# Side-chain substitutions in a minibinder against a recombination protein O domain

The target is the recombination protein O N-terminal domain-containing protein of Mycoplasmopsis felis, or possibly one domain of it.

Target sequence: MINGIVLEIHQTGENDFLVSFFTSNDLLTLYTQGLNKQTSKNRNNLQIGSIVEIEYFKARLKDKIGRMKKVNLLVNISLIDIKINLFVSDIVKLFKNINQKNHLYNEYLTHIKKINQDNVDLFLAYFYAQAHYLFWCPT

Starting minibinder, 78 residues: DFVSEVLRLARRNPRFGRYFRIFLRYAFRALKRGETDYDDFIRDFSRRSGFDPREDRFFNRLFRRLFDEFRDFVREIA

Computed backbone of the complex, before any changes:
């Protein structure tokens, strides 16, 4: 079981989905079925940019994708505000490029509830700067 | 609103965007260490980055205002 930020939900077949998560350890992609069904409990908990608790089965083979069992919503972020929506879109793009152990997950968890339409662009600049700090910086 | 306009400029102009991202890295690092004087910061930034915003009145006013906004922000979230 691990916590992560929901980055992307990709339908790969009629009932087949790949869900990508950003964690403090790496990028996690999991397979699931049935997210297109209105009765799916996981559907409502998989909101882009929200933080979830993820229960999953690891793949038996190293190059295979594991299976999502259950997700529980920990911190919701509403995408109704256009500025927040754009912020989350930019964060998703940034975090998709970070497939390594990091502290950006914890920074997001720490600040997600403080982010609003008045400060969201400052937070975006802050996360861009934090991503550069994580990667090697010439002195 | 001001920071929003600067972010929009950085997305549209690749050259400015490159300098802006370098500025972000150095500015937030300096502010987290407690360096709050723009004139000291921008001198060191110019030396390290090879780009001197002080040579252009528009860029100097822009980066000074950004630094002030970021200083207040870092103080608020500390």
């Amino acid at each position: 079981m691990i916590n992560g930020i929901v980055l992307e939900i990709h339908q790969t077949g009629e009932n087949d989905f790949l869900v990508s998560f950003f964690t403090s350890n790496d990028l996690l992609t999991l397979y699931t079925q049935g997210l297109n069904k209105q009765t799916s409990k996981n559907r409502n908990n998989l909101q882009i940019g929200s933080i979830v608790e993820i229960e999953y089965f690891k793949a038996r083979l190293k190059d295979k994708i594991g299976r999502m069992k259950k997700v529980n919503l920990l911190v919701n972020i509403s995408l109704i505000d256009i500025k927040i929506n754009l912020f989350v879109s930019d964060i998703v793009k940034l975090f998709k490029n970070i497939n390594q152990k990091n502290h950006l997950y914890n920074e997001y968890l720490t600040h997600i509830k403080k982010i609003n339409q008045d400060n969201v662009d400052l937070f975006l600049a802050y996360f861009y700067a934090q991503a550069h700090y994580l990667f090697w910086c010439p002195t | 609103d001001f920071v929003s306009e600067v972010l929009r400029l950085a997305r549209r102009n690749p050259r400015f965007g490159r300098y802006f991202r370098i500025f972000l890295r150095y500015a937030f690092r300096a502010l987290k260490r407690g360096e709050t004087d723009y004139d000291d910061f921008i001198r060191d930034f110019s030396r390290r980055s090879g780009f001197d915003p002080r040579e252009d009145r528009f860029f100097n006013r822009l980066f000074r205002r950004l630094f002030d906004e970021f200083r207040d922000f870092v103080r608020e979230i500390a």

The site is largely helical and centres on target residues Asp121 to Ala129. Binder helix 1 places Val3, Ser4 and Leu7 around target Asp121, while its Arg11 forms a salt bridge with target Asp90. Helix 2 contributes Leu24 and Phe28 near target Ala125. Helix 4 lays Phe70, Phe73 and Ile77 across a mostly hydrophobic target surface that includes Leu122, Phe123 and Tyr126.

All structures and binding outcomes here are computed, and none is measured. Each round modifies the best design so far, called the reference, and all substitutions are in the binder.

## The hydrophobic face and the Asp121 edge

Round 1 combines Ser4Arg, Arg21His, Phe73Leu and Ile77Tyr, and is predicted to impair binding severely. In the reference, Ser4 hydrogen-bonds to target Asp121, Phe73 and Ile77 share target Phe123 and Tyr126, and Arg21 has no stable partner. The variant cannot be placed reliably on the target, and no single substitution can be blamed.

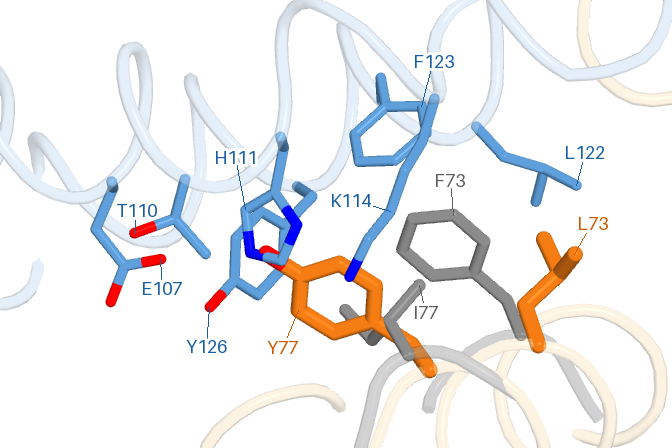
Ile77Tyr and Phe73Leu overlaid on the reference pose, with old side chains gray, new ones orange, and target residues, including His111, Phe123 and Tyr126, blue. The close-ups each come from a single predicted structure, whose polar contacts are dashed; the description keeps to bonds found in a majority of the models.

In round 2, the predicted effect of Leu7Ala is a large reduction in binding. Leu7 rests against target Asp121, whereas the alanine variant has no dependable binding geometry. Helix 1 probably needs more nonpolar bulk here than a methyl group supplies.

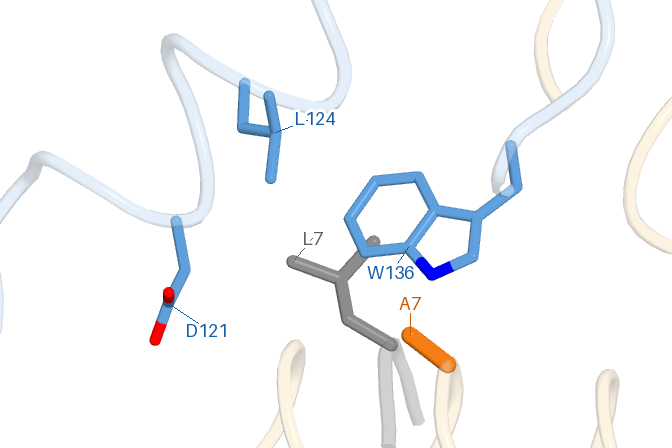
Leu7Ala beside target Asp121, Leu124 and Trp136.

The Phe28Ile variant of round 3 is probably a weaker binder than the reference. Isoleucine keeps target Tyr126 and Ala129 but loses Ala125, and binder Lys32 gains a hydrogen bond to Tyr126. Isoleucine branches next to the backbone, which may fit this helical position poorly.

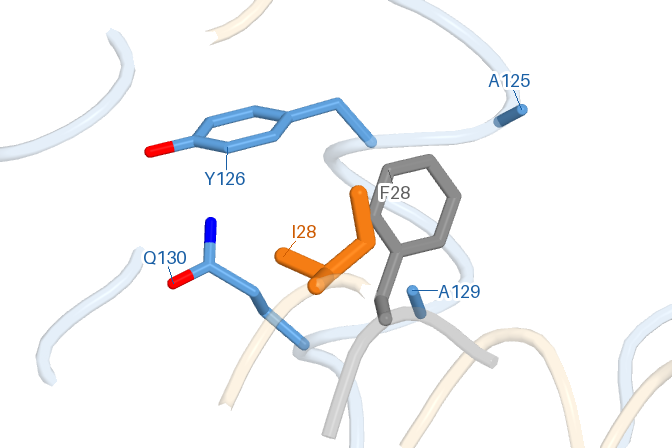
Phe28Ile with target Ala125, Tyr126, Ala129 and Gln130.

## The binder's N-terminus and helix 2

With Asp1Pro and Tyr26Phe in round 4, predicted affinity rises, and this variant becomes the reference. Neither position touches the target steadily, before or after. The hydrogen bond from binder Lys32 to target Tyr126 appears again, but it also accompanies the loss in round 3, so the contacts do not explain the gain.

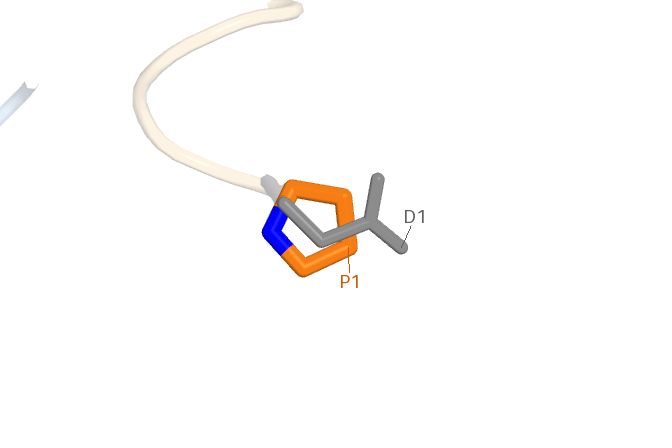
Asp1Pro, with no target residue near enough to be drawn.

If the binder takes on Pro1Asp, Leu7Phe, Arg25Ala and Phe28Ile in round 5, its engagement is expected to be greatly impaired. The binder shifts: position 7 moves from target Trp136, its partner in the current reference, to Asp121 and Ala125. Ala25 gives up the arginine's contact with target His132 and only grazes Ala129, Asp1 brushes target Lys83, and binder Arg21 leaves target Leu134. Ile28, already unfavorable alone, plausibly contributes.

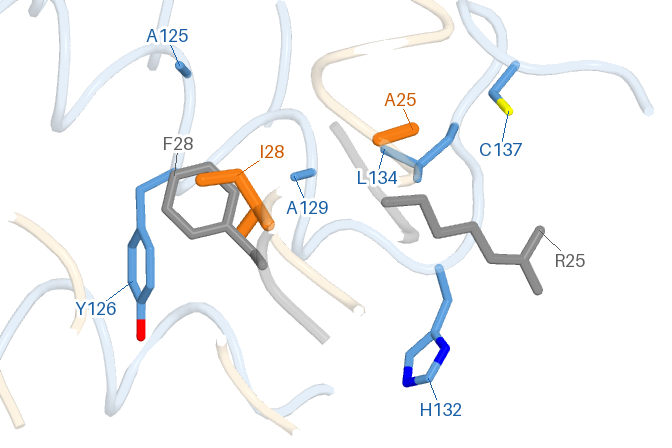
Phe28Ile and Arg25Ala with target Ala125, Tyr126, Ala129 and His132.

In round 6, the modelled effect of Phe20Tyr, Arg21Glu, Phe28Leu and Ile77Leu is a reduction in binding. The pose moves again, with Leu28 meeting target Ala129 and Gln130 while Leu77 keeps the isoleucine's partners. Arg21 lies against target Leu134 and Phe135, but the shorter, oppositely charged Glu21 only skims that region, and Tyr20 adds just a marginal contact with target Ala125. These effects cannot be separated.

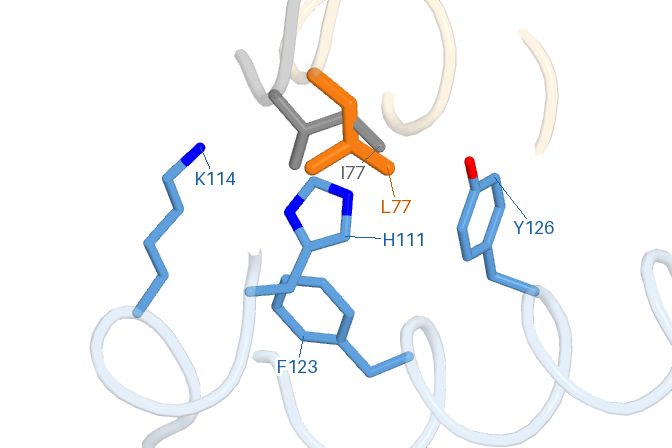
Ile77Leu with target His111, Lys114, Phe123 and Tyr126.

Round 7 tests Phe28Leu alone, and the variant is predicted to be the stronger binder. Leucine keeps target Tyr126 and Ala129 and exchanges Ala125 for Gln130. Binder Leu24 now meets target Ala125, Arg25 reaches target Tyr133, and Phe70 moves from target Leu122 to Tyr126, although the Lys32 hydrogen bond and the Arg21 contact with target Leu134 disappear. Smaller than phenylalanine and branched farther out than isoleucine, leucine may let its neighbours settle closer. It is carried forward.

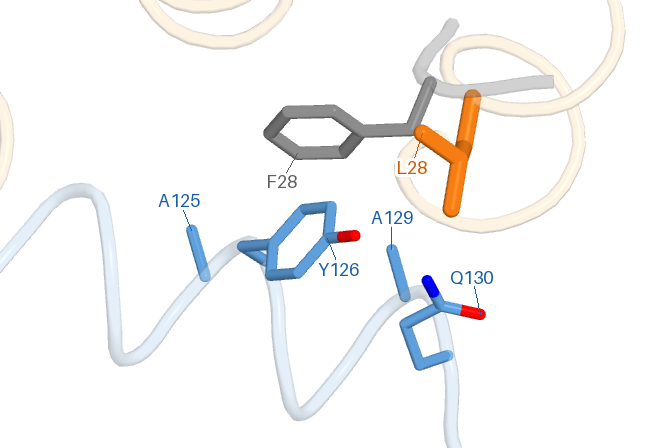
Phe28Leu against target Ala125, Tyr126, Ala129 and Gln130.

## The surface around target Leu122

For round 8, with Val3Tyr, Phe20Val, Arg21Thr and Glu69Met, predicted affinity falls sharply. In the reference, Val3 sits against target Asp121 and Leu122, Phe20 and Arg21 meet target Trp136, and Glu69 is peripheral. No reliable complex emerges, so crowding at position 3 and lost coverage of Trp136 remain conjectures.

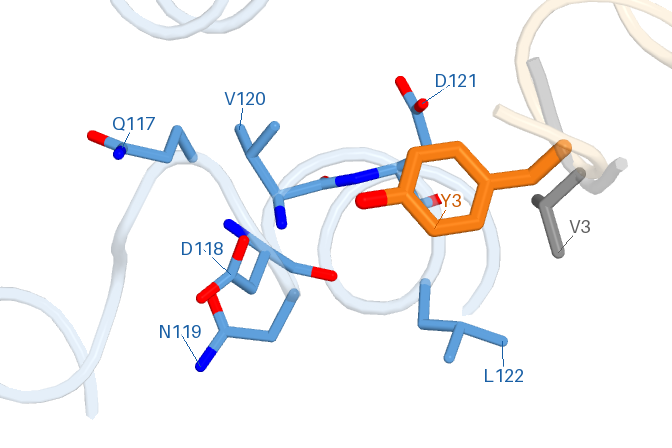
Val3Tyr overlaid on the reference pose, near target Asn119, Asp121 and Leu122.

If the binder takes on Leu7Ile, Phe20Leu, Glu69Ala and Phe70Gln in round 9, its engagement is predicted to be far poorer. Its placement is again uncertain. In the reference, Leu7 contacts target Asp121 and Leu124, and Phe70 covers target Ala125, Tyr126 and Ala129. A polar glutamine would seem ill suited to that nonpolar patch, but its effect is not isolated.

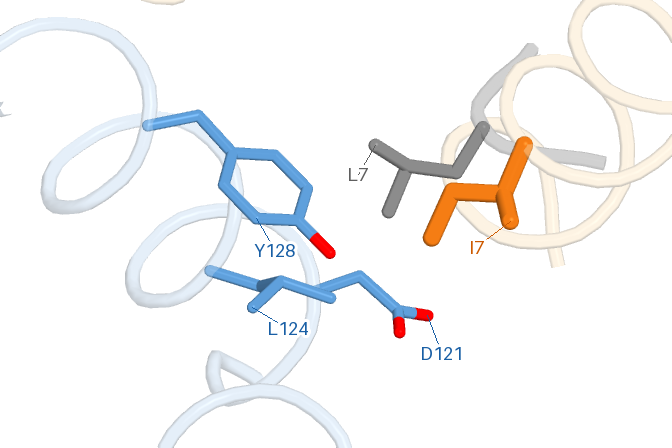
Leu7Ile overlaid on the reference pose, near target Asp121, Leu124 and Tyr128.

In round 10, the computed effect of Phe73Tyr is a large reduction in binding. The ring retains target Leu122, Phe123 and Tyr126, while binder Ile77 loses Phe123 and binder Val74 gains Tyr126. The only added group is a hydroxyl, which may be costly to bury or may displace neighbouring side chains.

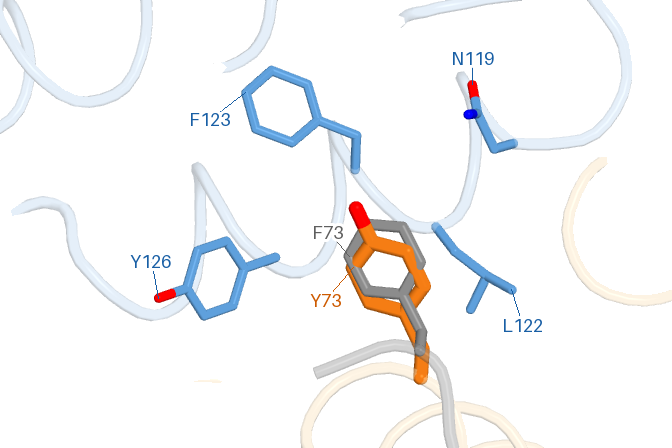
Phe73Tyr with target Asn119, Leu122, Phe123 and Tyr126.

## The target helix from Leu124 to Trp136

The round 11 variant, carrying Val6Leu, Leu7Phe, Ile22Asn and Arg25Gly, is predicted to be the stronger binder and becomes the reference. Phe7 leaves target Asp121 and spans Leu124, Ala125 and Tyr128, a surface suited to an aromatic ring. Asn22 replaces a nonpolar contact to target Tyr133 with a hydrogen bond to His132. Gly25 loses most of the arginine's contact with these two residues, perhaps making room for binder Phe26, which now reaches target His132 and Trp136. Binder Arg21 leaves Trp136, and position 6 still has no stable partner. No substitution earns sole credit, and Phe7 also occurs in the unfavorable round 5, so context probably matters.

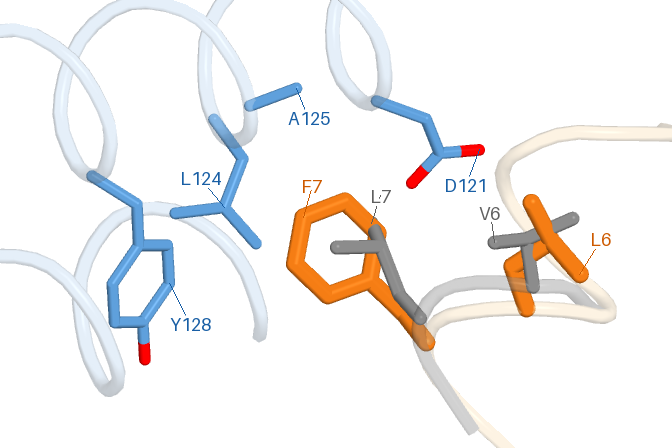
Leu7Phe and Val6Leu with target Asp121, Leu124, Ala125 and Tyr128.

With Leu28Tyr and Val74Tyr in round 12, predicted affinity falls. Tyr28 keeps the leucine's partners and adds target Tyr133, Tyr74 stays on target Tyr126, and binder Phe26 loses target His132. The larger rings may disturb the fit around Tyr126, consistent with the preference for leucine over phenylalanine at position 28.

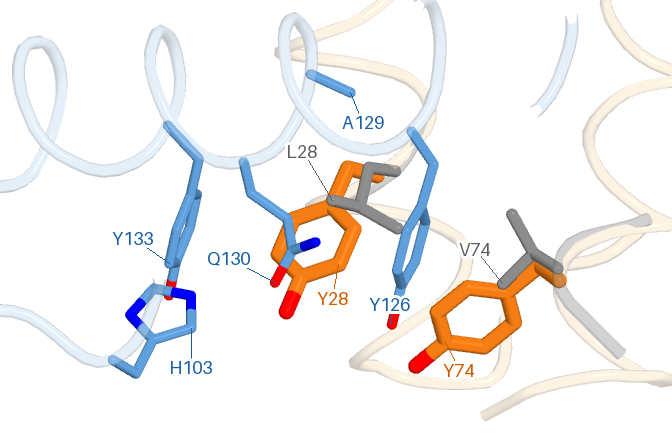
Leu28Tyr and Val74Tyr with target Tyr126, Ala129, Gln130 and Tyr133.

## Binder helix 4

If the binder takes on Ile77Met in round 13, its engagement is expected to be impaired. Both side chains contact target His111, Phe123 and Tyr126, so the partners alone offer no explanation. Flexible methionine may cost more to hold in place than compact isoleucine.

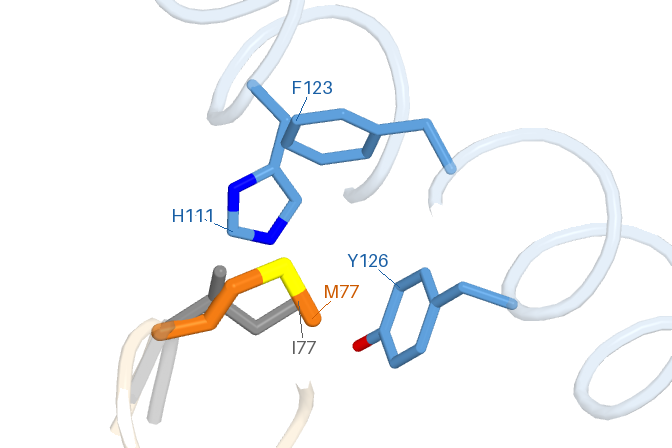
Ile77Met against target His111, Phe123 and Tyr126.

In round 14, the predicted effect of Glu69Gln is roughly neutral, and the reference is retained. Either side chain only grazes target Leu122, suggesting that the charge at this rim position matters little.

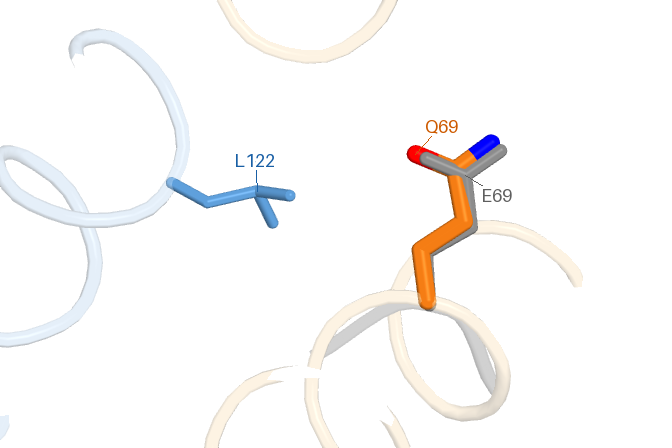
Glu69Gln beside target Leu122.

The Phe73Leu variant of round 15 is modelled as the weaker binder. Leucine still meets target Leu122 and Phe123, but binder Val3 loses Leu122 as binder Glu69 closes on it. Together with round 10, this suggests that the patch suits a flat aromatic ring without a polar tip.

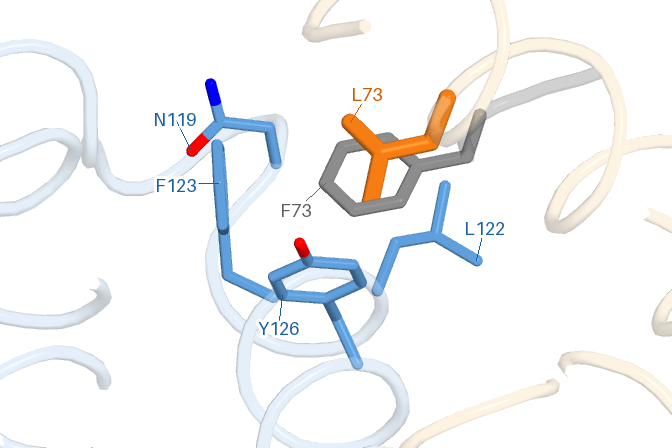
Phe73Leu with target Asn119, Leu122, Phe123 and Tyr126.

## Contacts near target Asp121 and Ala125

For Phe7Pro with Ile77Val in round 16, predicted affinity falls steeply. Pro7 retains only target Leu124, binder Ser4 loses its hydrogen bond to target Asp121, and the shorter Val77 no longer reaches target His111. Proline may also distort helix 1, although either substitution could contribute to the loss.

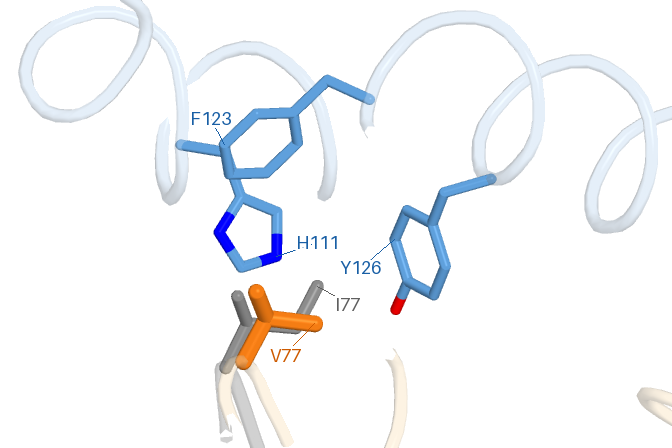
Ile77Val with target His111, Phe123 and Tyr126.

If the binder takes on Ser4Asn and Leu24Ile in round 17, its engagement is expected to stay about the same. Asn4 touches target Asp121 without the serine's hydrogen bond, and Ile24 covers target Ala125 and Ala129 as leucine does. The pair appears tolerated but is not carried forward.

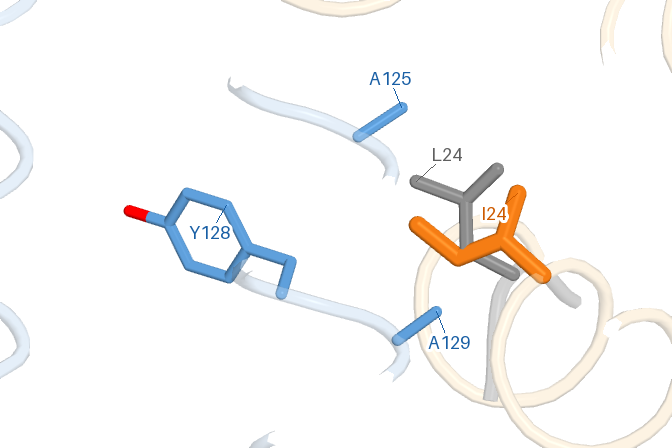
Leu24Ile with target Ala125, Tyr128 and Ala129.

## The whole interface

The best design is the round 11 variant, predicted to bind far better than the start. It carries Asp1Pro, Val6Leu, Leu7Phe, Ile22Asn, Arg25Gly, Tyr26Phe and Phe28Leu.

Final sequence: PFVSELFRLARRNPRFGRYFRNFLGFALRALKRGETDYDDFIRDFSRRSGFDPREDRFFNRLFRRLFDEFRDFVREIA

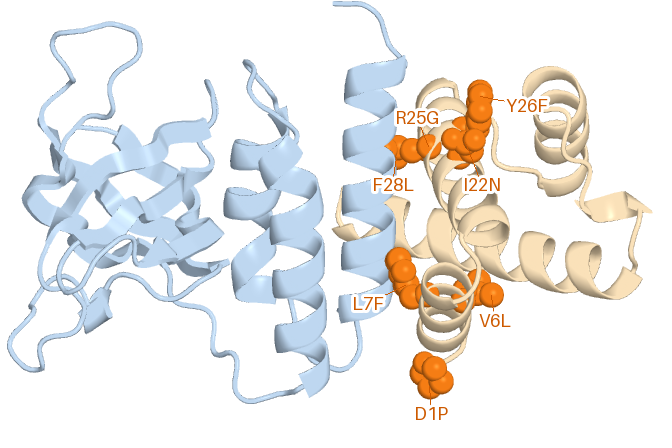
The final complex, with the target pale blue, the binder pale orange and side chains that differ from the start as orange spheres.

The predictions favor closely fitted nonpolar side chains over the target helix from Leu122 to Ala129. Single substitutions support leucine at binder position 28, phenylalanine at 73, isoleucine at 77 and more bulk than alanine at 7, where the best design has phenylalanine. Binder Val3, Phe70, Val74 and an aliphatic residue at 24 complete this surface, though none is tested alone.

At the edges, the favored design pairs binder Ser4 with target Asp121, Arg11 with target Asp90 and Asn22 with target His132, and sets Phe26 against target His132 and Trp136. Their separate contributions are unresolved. Glutamine at 69 appears tolerated, as does asparagine at 4 alongside Ile24.

The predictions disfavor alanine at 7, isoleucine at 28, tyrosine or leucine at 73 and methionine at 77. Combined substitutions also caution against proline at 7, glutamine at 70 and paired tyrosines at 28 and 74. Side-chain shape appears to matter on this surface even when a residue keeps the same target partners.